# Fitting a minibinder to a DUF1284 protein

A tryptophan sits in the middle of this binding site, on a helix of a DUF1284 domain-containing protein, with hydrophobic side chains and several glutamates around it. Facing it is an 83-residue minibinder. All the structures and binding changes described here are computational predictions, not laboratory observations.

Target sequence: MTVRLRGHHLLCMLTFVGEGYTADFVANYRRVAARLTEGETIEIVDGPDDLCQPLTHSETAHCFRDSVLERDRKAKDAVAQLLSRPVATGTVITPDATLLARLRAAFATGSVRSACHDCEWSSLCDGIAAEGYGGALVNPPAA

Starting binder: SARKRLMDILNQLILLKVRGDYEGFMRAARRLARFAKRHAPRSAYRAARRAVRALERGDIEAYDESFAEFQQALYRGGVIKPN

Structure prediction before any mutation:
Amino acid sequence: MTVRLRGHHLLCMLTFVGEGYTADFVANYRRVAARLTEGETIEIVDGPDDLCQPLTHSETAHCFRDSVLERDRKAKDAVAQLLSRPVATGTVITPDATLLARLRAAFATGSVRSACHDCEWSSLCDGIAAEGYGGALVNPPAA
Amino acid sequence: SARKRLMDILNQLILLKVRGDYEGFMRAARRLARFAKRHAPRSAYRAARRAVRALERGDIEAYDESFAEFQQALYRGGVIKPN
Repeated sequence: MTVRLRGHHLLCMLTFVGEGYTADFVANYRRVAARLTEGETIEIVDGPDDLCQPLTHSETAHCFRDSVLERDRKAKDAVAQLLSRPVATGTVITPDATLLARLRAAFATGSVRSACHDCEWSSLCDGIAAEGYGGALVNPPAA
Repeated sequence: SARKRLMDILNQLILLKVRGDYEGFMRAARRLARFAKRHAPRSAYRAARRAVRALERGDIEAYDESFAEFQQALYRGGVIKPN
């Protein structure tokens, strides 16, 4: 009952619009986005997470590279500062409307985006945020 | 670099699709195919061509399939990497 997310995926989910690396990756991401939208809790993990699950062993090794681990650390630190609470391995977070709104507001200003600086997708995420997250697939639960 | 320019075009294309800017989307798709002809693996180029042809006939389902094949070919070819 818990979606396992690494640190920088906590930010990436805010702008997911159904595009990605492979059809299998996108299909999995859509399923995870639906679980998050239904309010399933998030557990922060190190290394490969539920979004990485359809990747090959070589792509899994990429998930342990120093540059990706550094992005995770930056994301966790930025979100911890935003929320005034620890965000570390094992932290459980509920993706309710209040949390998503706070994260999206901070994301749109750039204040939590040090992890995104070198991301190849950064300009897409900029655009989605600037236009109010139209097309985003992670949403608060229906009322 | 060619990789950076390809990613810029790809990101703009996706954003234009999300916006519903049909004319911009068509122009970006054609730009992507022209760029892929010169700078991407042959299989990625062929998928980009199919995606443009699908858009030109108004077949959004075929476009989505061909575009997914394009992205997969870039990923398998090492042009784009997992985050």

The binder's first helix lays M7, L10 and N11 against that tryptophan, W121, and continues past target G127 to E131. Its fourth helix meets the target loop from E19 to T22, and its tail reaches target Y21 and H8. Each trial makes one edit to the running best, initially the starting binder.

## Trial 1: K to I at position 81

Binder K81, in the tail, hydrogen-bonds to target Y21 through its backbone. For isoleucine here, the model expects binding to hold, and the running best stays the same.

I81 only grazes target Y21 and E120. The hydrogen bond disappears at no apparent cost, which suggests it contributes little.

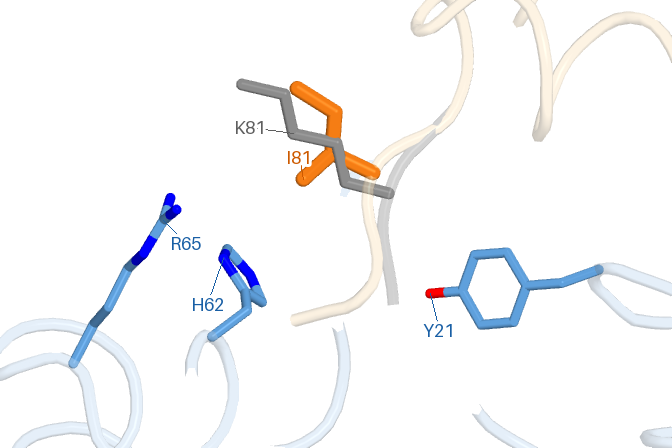
K to I at position 81 near target Y21, H62 and R65, with the old side chain in gray, the new one in orange and target residues in blue. The close-ups each come from a single predicted structure, whose polar contacts are dashed; the text goes by what most predictions agree on, which may be fewer bonds.

## Trial 2: M to L at position 26

Binder M26 lies in the second helix and has no lasting contact with the target. The predicted verdict on the leucine variant is an equivalent binder, so methionine stays.

L26 also stays clear of the target, which probably accounts for the tie, although binder Y75 loses its contact with target Y21.

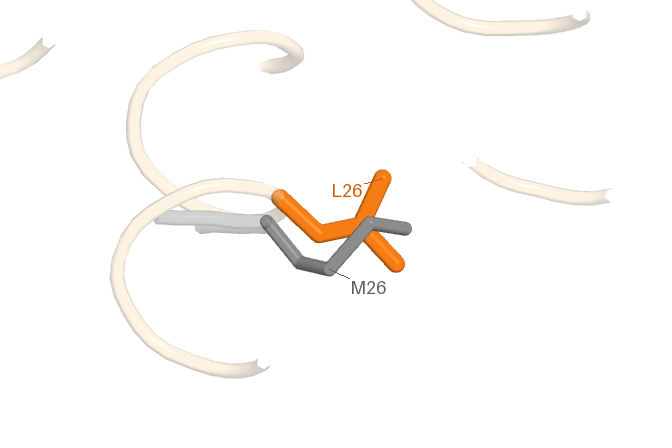
M to L at position 26, with no target residue near enough to draw.

## Trial 3: L to F at position 10

Binder L10, in the first helix, rests against target W121. Against the running best, phenylalanine likely loses on binding, and the edit is dropped.

F10 still touches W121, so the contacts alone do not explain the loss. A larger, stiffer ring may fit beside the tryptophan less comfortably than leucine does.

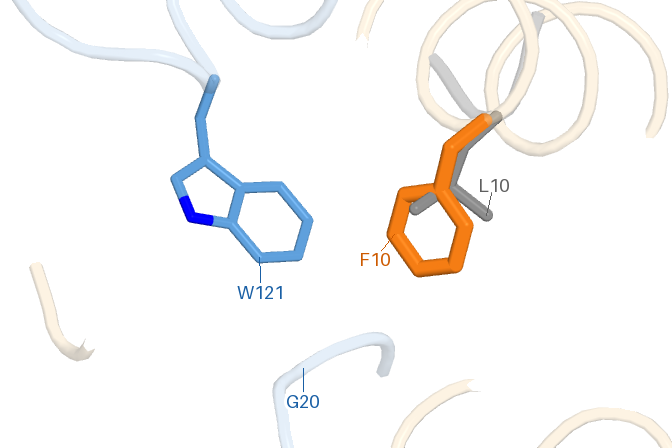
L to F at position 10, with target G20 and W121.

## Trial 4: L to E at position 15

Further along the first helix, binder L15 covers target G127. With glutamate in its place, the model expects binding to fall, so leucine remains.

E15 still meets G127, but binder R19 loses its salt bridge to target E131, and binder N83 its backbone hydrogen bond to target H8. Glycine leaves a shallow patch on the target helix, and covering it with a carboxylate probably means shedding water for little return.

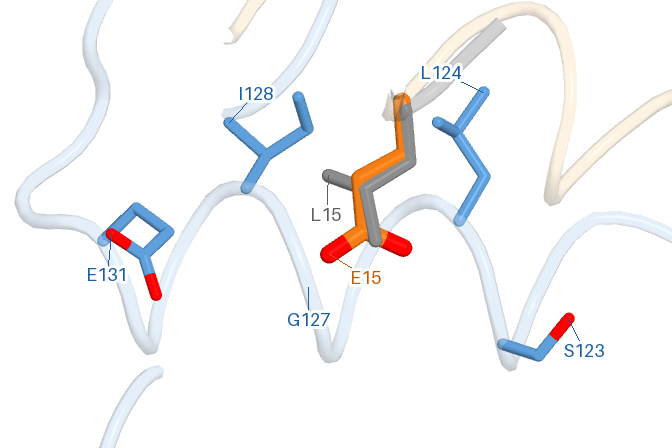
L to E at position 15, with target S123, L124, G127, I128 and E131.

## Trial 5: K to Q at position 81

Glutamine replaces the tail lysine whose backbone bonds to target Y21. The computed verdict is an equivalent binder, and the edit is not kept.

Q81 retains that bond, adds a backbone hydrogen bond to target E120 and touches target H62, while binder N83 loses its bond to target H8. These changes may cancel, or the tail's exact contacts may matter little.

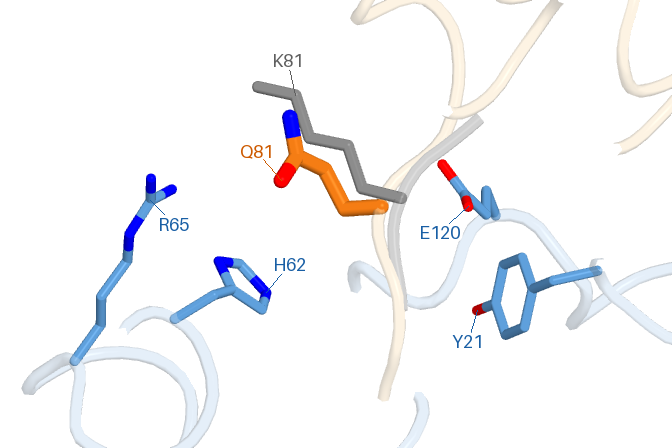
K to Q at position 81, with target Y21, H62, R65 and E120.

## Trial 6: Y to F at position 75

Binder Y75, in the fourth helix, lies against target Y21, T22 and E59 and hydrogen-bonds to E59. Phenylalanine, which lacks the hydroxyl, is predicted to tie with the running best, so tyrosine stays.

F75 gives up the hydrogen bond but keeps those neighbors and also reaches target L55. The ring seems to be the useful part of this side chain.

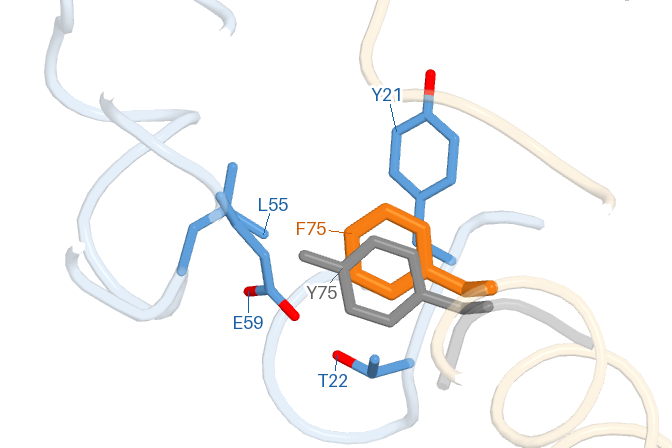
Y to F at position 75, with target Y21, T22, L55 and E59.

## Trial 7: Q to E at position 72

Binder Q72, also in the fourth helix, touches target T22 and shares a backbone-to-backbone hydrogen bond with target Y21. For glutamate, the model expects binding to rise, and this design becomes the running best.

E72 makes the same contacts, so they do not explain the gain. The edit adds a negative charge with little change in shape, but no new salt bridge to the target appears.

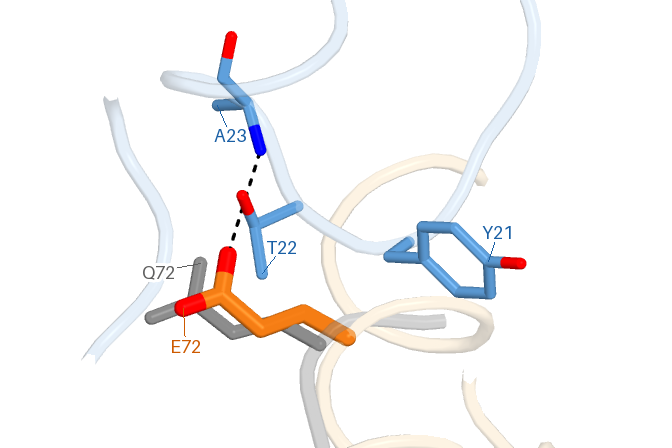
Q to E at position 72, with target Y21, T22 and A23.

## Trial 8: R to N at position 19

Binder R19, in the first helix, leans on target E131 and forms a salt bridge with it. The asparagine variant comes out as an equivalent binder in the model, and arginine is retained.

N19 still touches E131 without pairing charges. Salt bridges exposed to water often contribute little, which may be the case here.

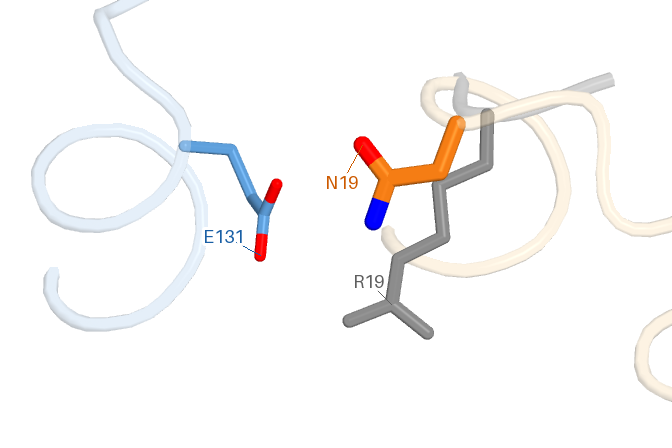
R to N at position 19, with target E131.

## Trial 9: L to D at position 15

In the running best, binder L15 sits against both G127 and I128 of the target. Aspartate is predicted to lose on binding by a wide margin, and it is discarded.

D15 merely brushes target L124, G127 and I128. Binder Q71 also loses a hydrogen bond to target E19, and binder I80 its contact with target W121. Aspartate probably brings the same charge penalty as glutamate while being too short to cover the patch.

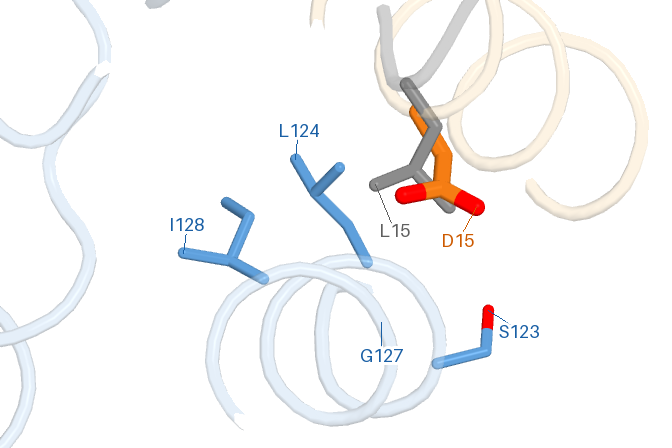
L to D at position 15, with target S123, L124, G127 and I128.

## Trial 10: N to L at position 83

N83, at the tip of the binder's tail, hydrogen-bonds to target R71 and, through its backbone, to target Y21. For leucine, the model expects binding to hold, leaving the running best unchanged.

L83 makes backbone hydrogen bonds to target H8 and Y21 and nestles against H9, Y21 and F25. The added packing may simply offset the lost bond to R71.

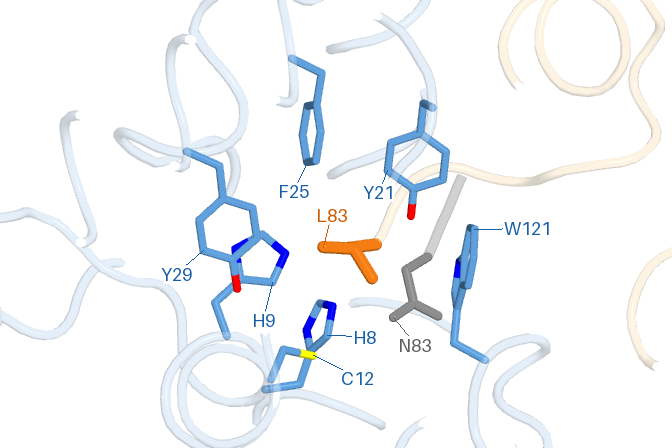
N to L at position 83, with target H8, H9, C12, Y21, F25, Y29 and W121.

## Trial 11: R to K at position 19

Lysine replaces the binder arginine paired with target E131, preserving the positive charge. The predicted verdict is an equivalent binder, so the edit is set aside.

K19 keeps both the packing and the salt bridge with E131, which fits a tie. Binder I80 slips off target W121 with no evident penalty.

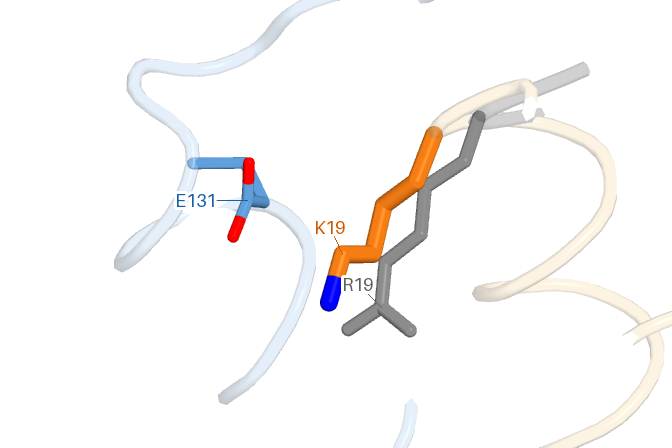
R to K at position 19, with target E131.

## Trial 12: P to A at position 82

In the running best, the tail's P82 touches target H62 and hydrogen-bonds to it through the backbone. Alanine likely ties on binding, and proline stays.

A82 remains against H62 without the hydrogen bond. Neither that bond nor proline's rigidity appears essential.

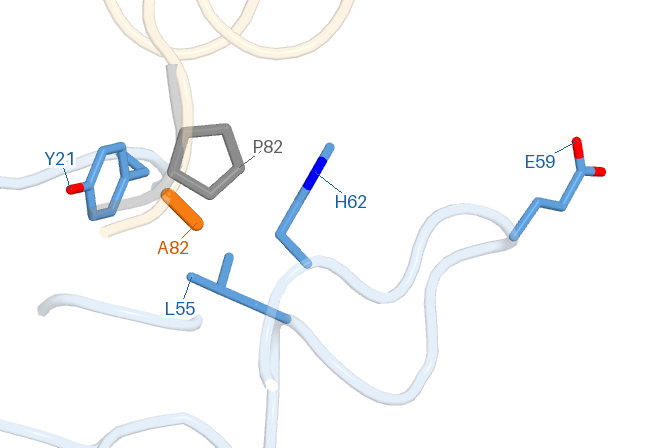
P to A at position 82, with target Y21, L55, E59 and H62.

## Trial 13: R to Y at position 19

This edit puts an aromatic ring where binder R19 forms its salt bridge with target E131. The model expects binding to hold, and arginine remains in the running best.

Y19 lies against target I128 and E131 and hydrogen-bonds to the I128 backbone. Meanwhile, binder V18 loses touch with target I128, and binder I80 with target W121. With such different side chains tying, position 19 looks tolerant.

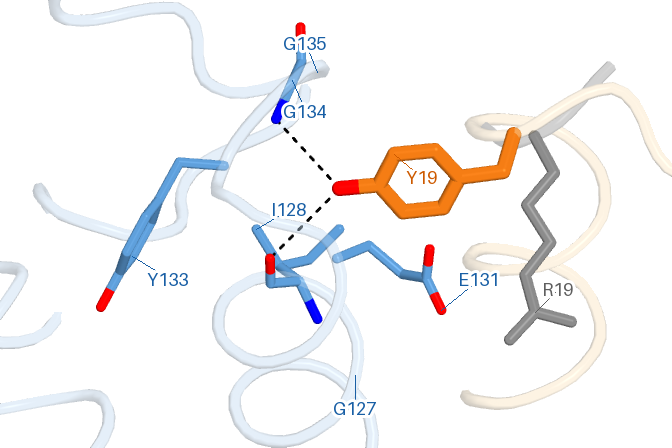
R to Y at position 19, with target G127, I128, E131, Y133, G134 and G135.

## Trial 14: F to H at position 67

Binder F67, in the fourth helix, presses its nonpolar ring against target E19. The computed verdict on histidine is an improved binder, and H67 joins E72 in the running best.

H67 hydrogen-bonds to E19, and a polar ring plausibly suits a carboxylate better than a greasy one. The gain comes even though binder K17 loses its salt bridge to target E19, and binder R19 and I80 stop packing against target E131 and W121, respectively.

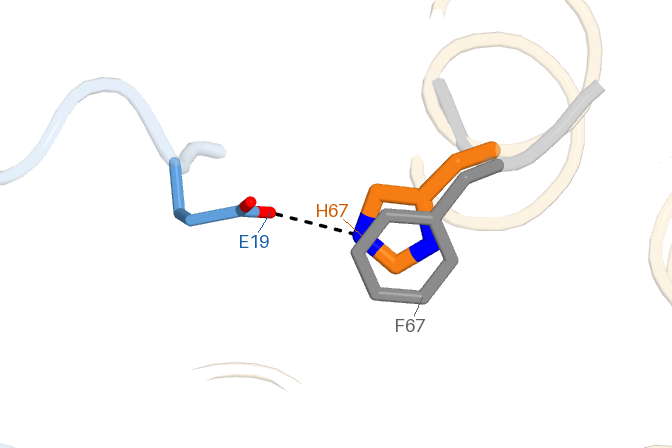
F to H at position 67, with target E19.

## Trial 15: Q to M at position 71

One helical turn along, binder Q71 hydrogen-bonds to target E19 and to the backbone of target G20. Against the running best, methionine is predicted to win on binding, and it is carried forward with H67 and E72.

M71 trades those bonds for contact with target W121. A flexible, nonpolar side chain against the tryptophan is probably worth more here than hydrogen bonds that water could also supply.

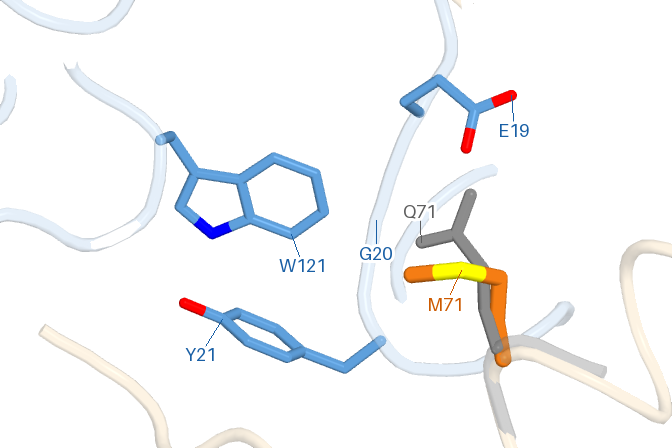
Q to M at position 71, with target E19, G20, Y21 and W121.

## Trial 16: E to R at position 72

Binder E72 now rests against target T22, and arginine reverses its charge. For this edit, the model expects binding to hold, so glutamate stays.

R72 makes only glancing contact with target Y21 and T22. Since opposite charges tie, glutamate's earlier advantage over glutamine is unlikely to reflect a need for negative charge.

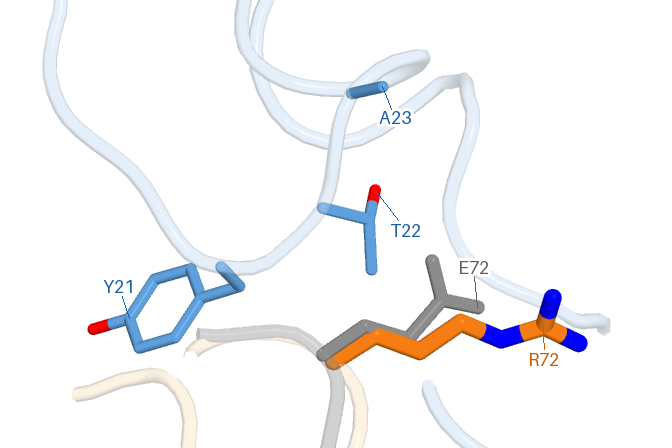
E to R at position 72, with target Y21, T22 and A23.

## The final design

The overall best combines Q to E at position 72, F to H at position 67 and Q to M at position 71. It is predicted to bind far better than the starting binder, and its interface is modelled with confidence.

Final binder: SARKRLMDILNQLILLKVRGDYEGFMRAARRLARFAKRHAPRSAYRAARRAVRALERGDIEAYDESHAEFMEALYRGGVIKPN

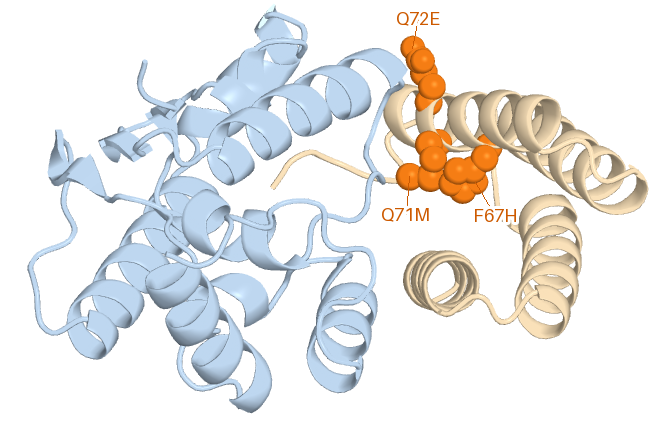
The whole final complex, with the target in pale blue, the binder in pale orange and the side chains that differ from the start as orange spheres.

## What this target wants from a binder

The predictions favor nonpolar, nonaromatic side chains around target W121: leucine over phenylalanine at binder position 10, and methionine over glutamine at 71. They also favor leucine at 15, covering target G127 and I128. Binder R3, M7, N11, I14 and V18 complete that face in the model, though no trial tests them.

Along the target loop, the predictions favor a hydrogen-bonding histidine at binder position 67, opposite target E19. Either tyrosine or phenylalanine serves at 75. At 72, glutamate beats glutamine and arginine ties with glutamate, for reasons the contacts leave open. Binder positions 19, 26 and 81 to 83 accept every substitution tried without a predicted gain, even where new contacts appear.

The choices to avoid, on these predictions, are a bulky ring at binder position 10 and an acidic side chain at 15, especially aspartate.